Tuning an antibody Fv against a Sulfolobus plasmid protein

An arginine just after a loop proline, the first of three arginines in a row, is the signature of this site. The target is a conserved conjugative plasmid protein from Sulfolobus acidocaldarius, possibly one domain of it. All structures and binding effects here are computed, and however believable, none has been measured.

Target sequence: MSRLVIEMSIRHKELSEIEQRVLRFLLKNDGTALSDIIEKTRSSPNSVTSALRELIEVGLVEERREEVFPRRRFLYLTGKGKVVAKKLDEIYSLLEN

Starting Fv: VH: EVQLVESGGGLVQPGGSLRLSCAASGFSFSNIYLDWVRQAPGKGLEWVADVNFDSDNAIYNQRFKGRFTLSVDRSKNTLYLQMNSLRAEDTAVYYCARSTGFSAAFDYWGQGTLVTVSS VL: DIQMTQSPSSLSASVGDRVTITCKASQDIITELAWYQQKPGKAPKLLIYSAFILQTGVPSRFSGSGSGTDFTLTISSLQPEDFATYYCQQDDMDPYTFGQGTKVEIK

Computed backbone of the complex, before any changes:
């Protein structure tokens, strides 16, 4: 197996740029609808949808339905997701200086 | 494996009542919704109601307001649909279906139970 | 309620054909759309959720696209087992609603 193929396999365990943006956005805006995430991250609907699917699958984000009409779905950081998002913010703060 | 088994369908006269059951097994009920979806003969699909199995919070299609009621028996992992004041237009196959908090798409369906409302 | 309109209502096709079915929502539903396959006497089977994500176990010849109000299901090379009725469904807000269906028949 080539080194490139091994590195590509390891990268499936890494957070993509859009996944990182979504986590950092939710850190400051927990409980946000999909449409707001798309608007505020200035990203395509499909890229945000794919990112959220991956973040939910790895346990960093959860989705909850409202209990009253129209029962919109909102995205929240899990406890693990908050820890990861805070670490990302620390990294990006260092890079900005 | 995920299983959803409906029962309780049959022939009933207009104005009558019927109670449908959906026995669920083979999955964790955490963050799970169980839904009833119906299909009149030769027609399309219509969402009836669902319940969040964690909270017992039930939501109904307003078209069935006051006539249909969901309840859950956690000891039997069974969802019930109590149908009252039945009308001919309620004739349909009633499916039990599962969704999660991530998506209200129905990833597993039972085989359905037929309800026929006629004189 | 969000109305879901499918086109065409029916079509005839041969094995190996590329088949395209469209679904239009009466308002913006972002990517909150699912596609189902239903064979006579059987329950619907989920093919696609979130407009474009393939359900586990579904053959890769099925694909979904679109966002907003206009959505497409594509079967790249129709197989004998694909003759069925297909439904779209929005899951953006209750009541969840389905398209009227598209019947795919053998030519």
């Amino acid at each position: 197996m080539s080194r490139l193929v091994i590195e590509m396999s390891i990268r499936h365990k890494e957070l993509s740029e859009i996944e990182q943006r979504v986590l950092r956005f939710l850190l400051k805006n927990d409980g946000t609808a999909l449409s707001d995430i798309i608007e505020k991250t200035r990203s395509s609907p499909n890229s945000v949808t794919s990112a959220l699917r991956e973040l939910i699958e790895v346990g960093l984000v959860e989705e909850r339905r409202e209990e009253v009409f129209p029962r919109r779905r909102f995205l929240y950081l899990t406890g693990k997701g908050k820890v990861v998002a805070k670490k990302l913010d620390e990294i990006y703060s260092l890079l900005e200086n | 494996e995920v299983q959803l088994v409906e029962s309780g369908g049959g022939l009933v006269q207009p104005g009558g009542s019927l109670r449908l059951s959906c026995a669920a097994s083979g999955f964790s009920f955490s963050n799970i919704y169980l839904d009833w979806v119906r299909q009149a003969p030769g027609k399309g699909l219509e969402w009836v109601a669902d319940v969040n199995f964690d909270s017992d919070n039930a939501i109904y299609n307003q078209r069935f307001k006051g006539r249909f009621t969901l309840s859950v028996d956690r000891s039997k992992n069974t969802l019930y649909l109590q149908m009252n004041s039945l009308r001919a237009e309620d004739t349909a196959v009633y499916y039990c279906a599962r969704s999660t908090g991530f998506s209200a798409a129905f990833d597993y369906w039972g085989q359905g139970t037929l309800v026929t409302v006629s004189s | 309620d969000i109305q879901m309109t499918q086109s065409p209502s029916s079509l005839s096709a041969s094995v190996g054909d590329r088949v395209t079915i469209t679904c239009k929502a009466s308002q913006d539903i972002i990517t909150e759309l699912a596609w189902y396959q239903q064979k006579p006497g059987k329950a619907p089977k989920l093919l696609i959720y979130s407009a474009f994500i393939l359900q586990t176990g579904v053959p890769s010849r099925f694909s979904g696209s679109g966002s907003g109000t206009d959505f497409t299901l594509t079967i790249s090379s129709l197989q004998p087992e694909d003759f069925a009725t297909y439904y779209c469904q929005q899951d953006d807000m209750d009541p969840y609603t389905f398209g009227q269906g598209t019947k795919v028949e053998i030519k």

Numbering is sequential along each chain. The signature arginine is target R71, in a loop running from E67 to R72. Nearby strands carry E63, R65 and R73, and helices present L34, S35, P45, N46, T49 and R53. Each variant is made from the best design so far and compared with it.

1. Heavy-chain D50Y with light-chain Y96H is predicted to bind far more weakly. In the starting design, D50 in CDR-H2 forms salt bridges with target R65 and R71, and Y96 in CDR-L3 hydrogen bonds to the same arginines. The variant cannot be placed reliably on the target. Disturbing both partners of these arginines is a plausible cause, though the mutations cannot be judged separately.

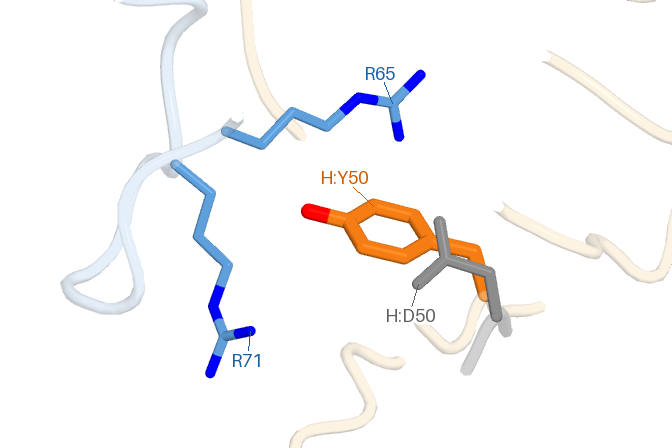
Heavy-chain D50Y beside target R65 and R71, with the old side chain gray, the new one orange and target residues blue. Dashes in these pictures mark polar contacts in a single prediction; the text counts only contacts that most of the models share.

2. With heavy-chain D50N and G101Y, predicted affinity decreases sharply. Asparagine keeps the shape of D50 but lacks the charge that pairs with target R65 and R71. G101 in CDR-H3 only grazes target E63 and R73, and tyrosine adds bulk while limiting backbone freedom. No dependable pose emerges, and either mutation could be responsible.

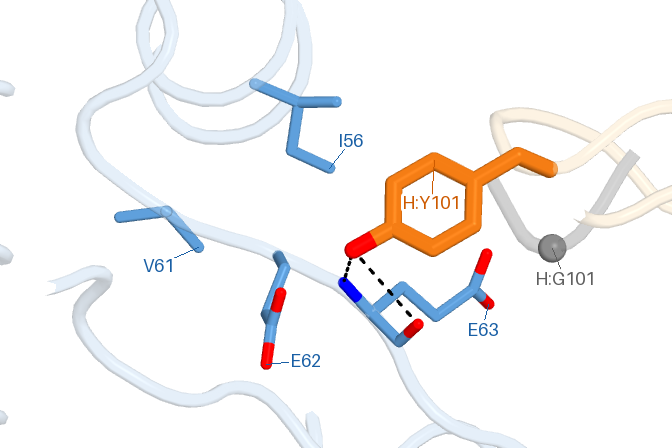
Heavy-chain G101Y with target I56, V61, E62 and E63.

3. Light-chain D92E is predicted to be tolerated, with binding about the same. D92 in CDR-L3 skims target R71, R72 and R73, and the longer glutamate still only skims R71 and R73. Neither acid forms a salt bridge, which may be why the extra reach changes so little. The starting design stays.

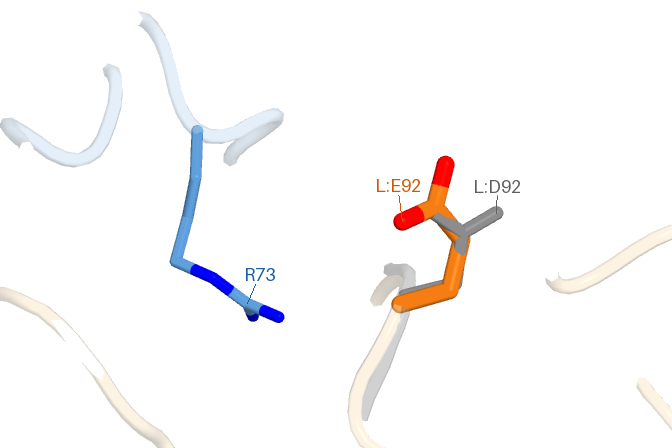
Light-chain D92E near target R73.

4. Heavy-chain N57D is predicted to be severely damaging. N57 in CDR-H2 rests against target E67, and with aspartate the complex has no trustworthy pose. The side chains are nearly the same size, so the likely problem is a negative charge beside a glutamate, together with the loss of the amide's hydrogen bond donor.

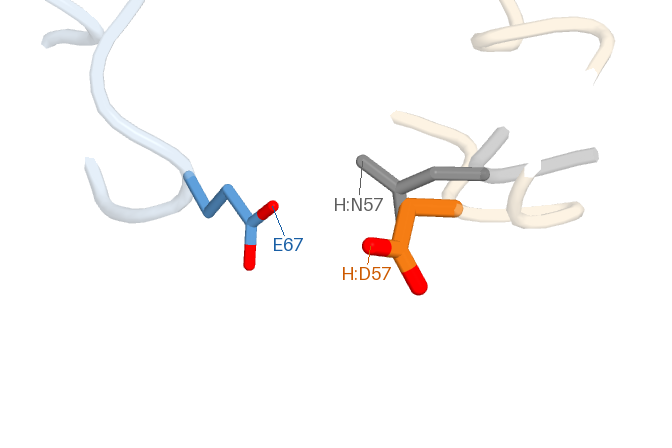
Heavy-chain N57D next to target E67.

5. For light-chain T31L, predicted binding is much weaker. T31 in CDR-L1 lies against target P45 and T49 and hydrogen bonds to T49. Leucine is larger and has no hydroxyl, and the variant finds no clear binding position. This spot on the helix appears to suit a small polar side chain.

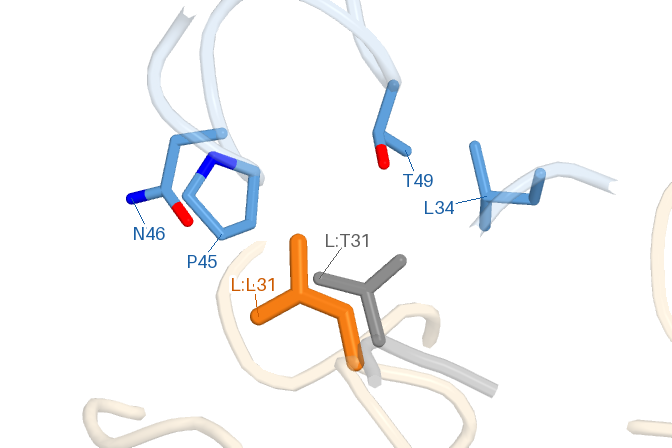
Light-chain T31L with target L34, P45, N46 and T49.

6. Heavy-chain D50L plus G101S is predicted to bind far more weakly. Leucine cannot replace the salt bridges from D50 to target R65 and R71, while serine is a modest addition where G101 brushes target E63 and R73. The pose is again uncertain. Suspicion falls on losing the acid, but a need for glycine at 101 could also explain it.

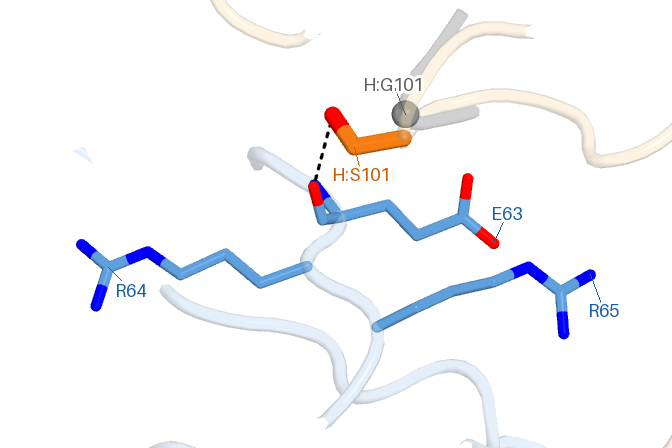
Heavy-chain G101S with target E63, R64 and R65.

7. Heavy-chain F102H is predicted to be advantageous, and it becomes the best design so far. F102 in CDR-H3 packs against target R53 and I56 and makes a backbone hydrogen bond to E63. Histidine gives those up and makes only glancing contact with target E63 and R73. A smaller, polar ring may be more comfortable among these charges, but the contacts do not explain the gain.

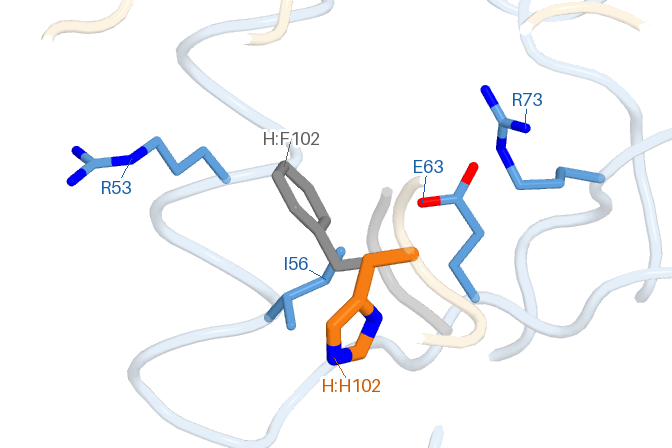
Heavy-chain F102H with target R53, I56, E63 and R73.

8. Predicted affinity increases with heavy-chain S28N and light-chain M93L, and both are carried forward. Heavy-chain position 28 in CDR-H1 has no lasting target contact before or after. In CDR-L3, M93 leans on target P70, whereas leucine reaches R72 too. Light-chain P95 also gains packing on target F69, and heavy-chain H102 gains a backbone hydrogen bond to R53, although heavy-chain N52 loses its bond to E67. A closer fit to the loop is a reasonable guess, but neither mutation is tested alone.

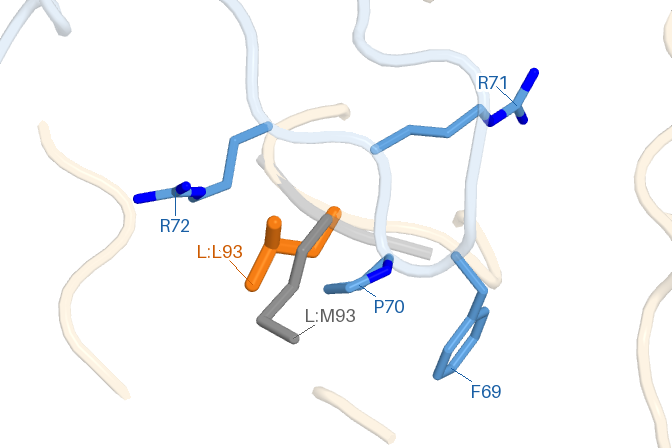
Light-chain M93L with target F69, P70, R71 and R72.

9. Combining heavy-chain D50Y with light-chain D94Y makes predicted binding much weaker. Heavy-chain Y50 trades the salt bridges to target R65 and R71 for packing on R65 and a hydrogen bond to the E66 backbone. D94 in CDR-L3 lies along target F69, P70 and R71, with a backbone-to-backbone hydrogen bond to P70 and a salt bridge to R71. Tyrosine keeps only the R71 packing. Heavy-chain D35 picks up a salt bridge to R65, which apparently cannot make up for the poorer grip on the loop.

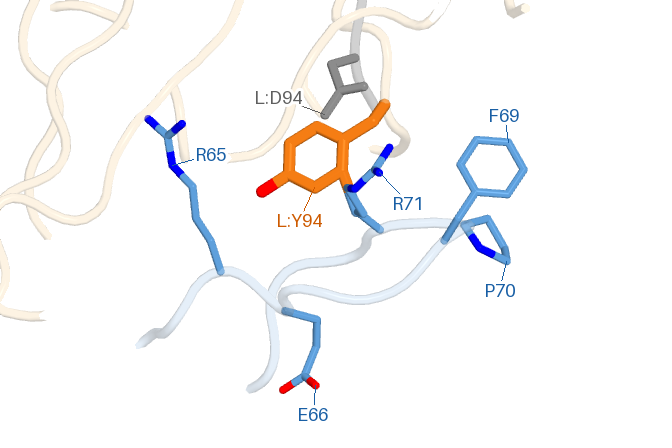
Light-chain D94Y with target R65, E66, F69, P70 and R71.

10. Heavy-chain A104V with light-chain Y49K is predicted to be very damaging. A104 in CDR-H3 lightly brushes target R65 and R73. Valine presses on R65, and heavy-chain S103 loses its backbone hydrogen bond to that arginine. Framework Y49 has little contact with target R53 in the best design so far, while lysine puts a positive charge right against it. Repulsion, crowding or both could be at work.

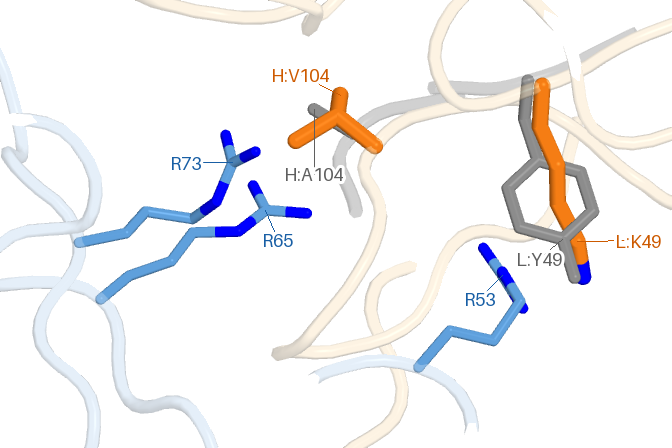
Heavy-chain A104V and light-chain Y49K with target R53, R65 and R73.

11. On its own, heavy-chain Y33E is predicted to bind more weakly. Y33 in CDR-H1 packs against target R65, and glutamate forms salt bridges with both R65 and R71. However, heavy-chain D50 loses its salt bridge to R65, and heavy-chain S99 and T100 lose their hydrogen bonds to it. The new acid seems to compete with existing partners, while giving up a flat ring that suits an arginine's side.

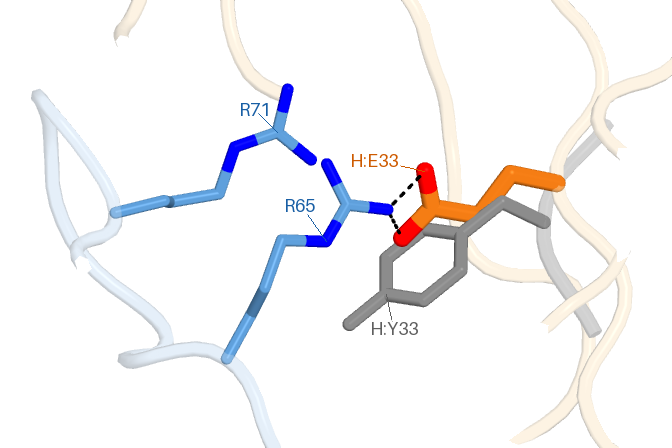
Heavy-chain Y33E with target R65 and R71.

12. Predicted affinity decreases steeply for heavy-chain N57Y with light-chain D94W. N57 at this stage hydrogen bonds to both the side chain and backbone of target E67, while D94 holds the F69 to R71 stretch. With large aromatics at both positions, no convincing complex is modelled. The rings may be too bulky for the loop, though their separate costs are unknown.

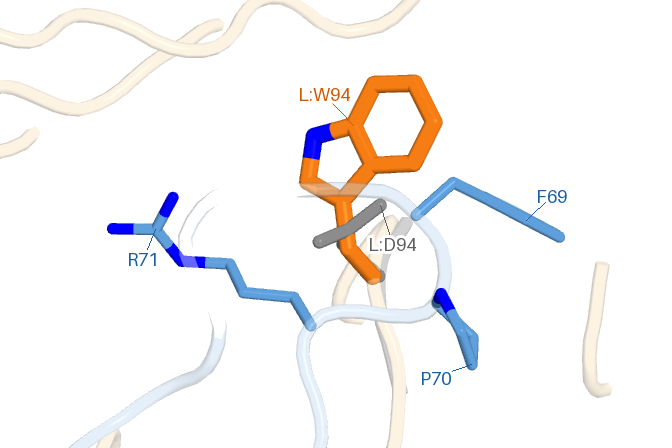
Light-chain D94W with target F69, P70 and R71.

13. Heavy-chain G101P and light-chain L93F together give far weaker predicted binding. Phenylalanine packs on target P70 and R72 just as leucine does. Proline loses the glycine's faint contacts with target E63, R64, R65 and R73. Heavy-chain T100 and S103 also lose backbone hydrogen bonds to R65, and H102 leaves E63. This suggests that proline reshapes CDR-H3, without clearing the phenylalanine of blame.

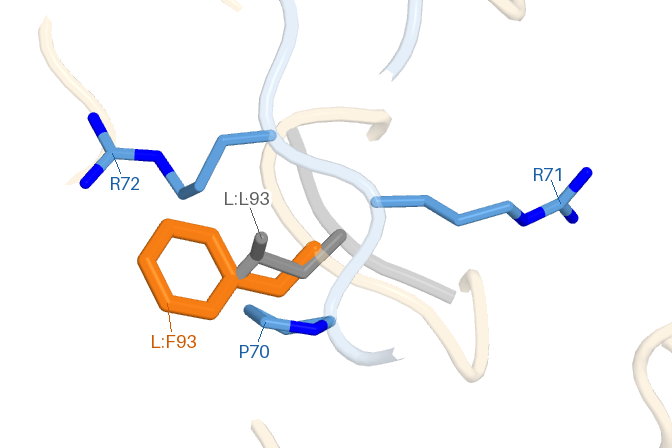
Light-chain L93F with target P70, R71 and R72.

14. Light-chain F52W with D91R is predicted to be highly damaging. F52 in CDR-L2 covers target N46, T49 and S50, and D91 in CDR-L3 makes a backbone hydrogen bond to target R73. The variant's placement is too uncertain to read. Arginine might repel R73, and tryptophan might overfill the space against the helix.

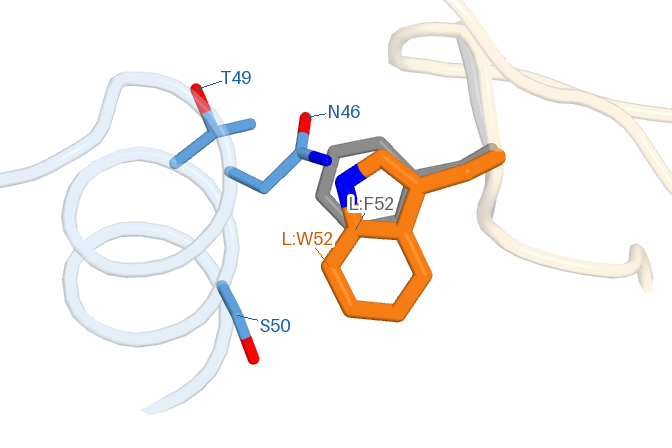
Light-chain F52W with target N46, T49 and S50.

15. Heavy-chain N31G with light-chain D94T leaves predicted binding essentially unchanged, so the pair is not kept. N31 in CDR-H1 scarcely reaches target E63, and glycine makes no regular contact. T94 gives up the R71 salt bridge and F69 packing, but keeps the backbone bond to target P70 and adds a side-chain hydrogen bond to that backbone. Heavy-chain Y33, D50 and N57 gain contacts with R71, while D50 loses its salt bridge to R65. The charge at light-chain 94 therefore looks dispensable.

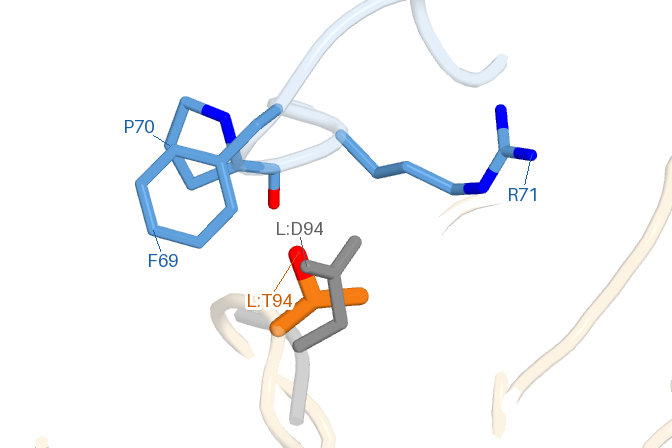
Light-chain D94T with target F69, P70 and R71.

16. Light-chain D92L with D94T is predicted to bind more tightly and becomes the best design so far. Like the aspartate, L92 only skims target R71 and R73. T94 again replaces the salt bridge with an extra hydrogen bond to the target P70 backbone, and packs on P70 and R71. Heavy-chain Y33 and D50 gain packing on R71, while D50 loses its R65 salt bridge and H102 loses contacts with R53 and E63. Comparison with variant 15 hints that leucine helps, but that variant also carries N31G, and leucine's contacts show no obvious benefit.

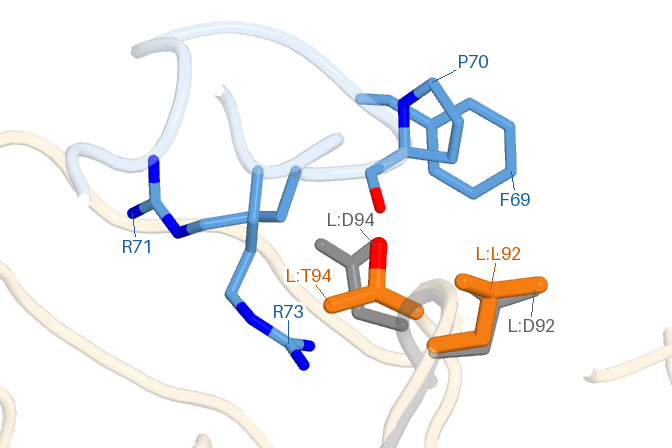
Light-chain D94T and D92L with target F69, P70, R71 and R73.

17. With heavy-chain Y33L and light-chain S50I, predicted binding is much weaker. L33 still packs on target R65 and R71, and I50 in CDR-L2 sits against target T49, which serine hardly reaches. Hydrogen bonds form from heavy-chain N52 to target E67 and from the light-chain D91 backbone to R65. But heavy-chain N57 loses its bonds to the E67 backbone and R71, and heavy-chain S99 loses its bond to R65. Either mutation may be shifting this polar network.

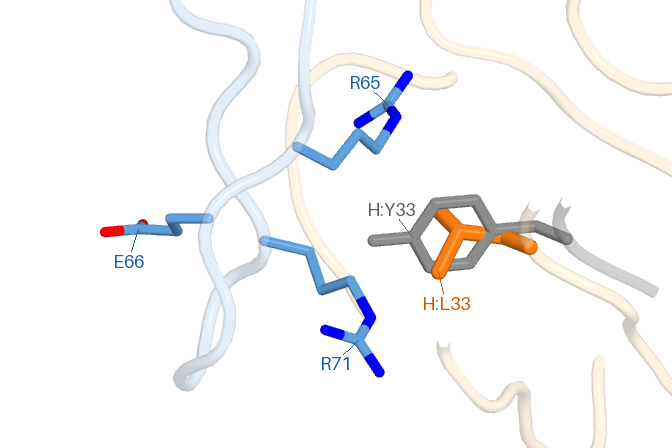
Heavy-chain Y33L with target R65, E66 and R71.

The overall best is variant 16, carrying heavy-chain S28N and F102H and light-chain D92L, M93L and D94T. It is predicted to bind far more tightly than the starting design, with a confidently modelled interface.

Final Fv: VH: EVQLVESGGGLVQPGGSLRLSCAASGFNFSNIYLDWVRQAPGKGLEWVADVNFDSDNAIYNQRFKGRFTLSVDRSKNTLYLQMNSLRAEDTAVYYCARSTGHSAAFDYWGQGTLVTVSS VL: DIQMTQSPSSLSASVGDRVTITCKASQDIITELAWYQQKPGKAPKLLIYSAFILQTGVPSRFSGSGSGTDFTLTISSLQPEDFATYYCQQDLLTPYTFGQGTKVEIK

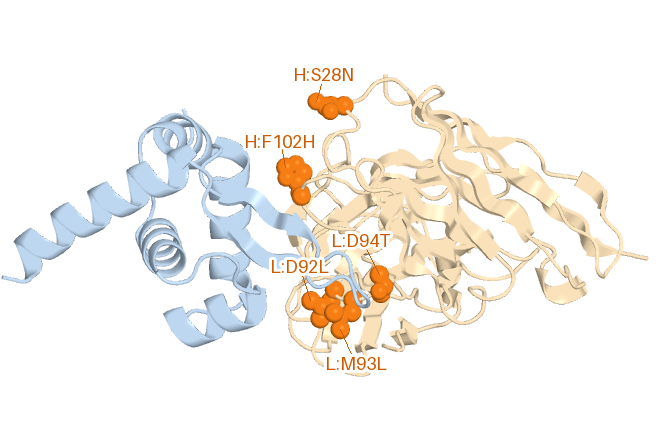
The whole final complex, with the target pale blue, the binder pale orange and side chains that differ from the start shown as orange spheres.

Around target R65 and R71, the predictions favor tyrosine at heavy-chain 33 for packing, serine at 99 to hydrogen bond with R65, and an acid at 50 to pair with R71, although D50 is only ever mutated alongside another residue. Heavy-chain 57 suits a neutral amide that can bond to target E67 and R71, with I59 packing along the loop. On the light chain, the favored combination has leucines at 92 and 93 and a small threonine at 94 that bonds to the target P70 backbone. Light-chain E32 and D91 supply acids for target R73. Against the helices, the favored design keeps the hydroxyl of light-chain T31, flanked by hydrophobic I30, F52 and I53.

The predictions argue against an acid at heavy-chain 57 or 33 and against leucine at light-chain 31. Less certainly, since the evidence comes from paired mutations, they disfavor large aromatics at light-chain 94, positive charges facing target R53 or R73, and replacing heavy-chain G101. Rich as this site is in arginine, the predictions favor acids at particular positions, supported by packing and backbone hydrogen bonds, over simply adding negative charge.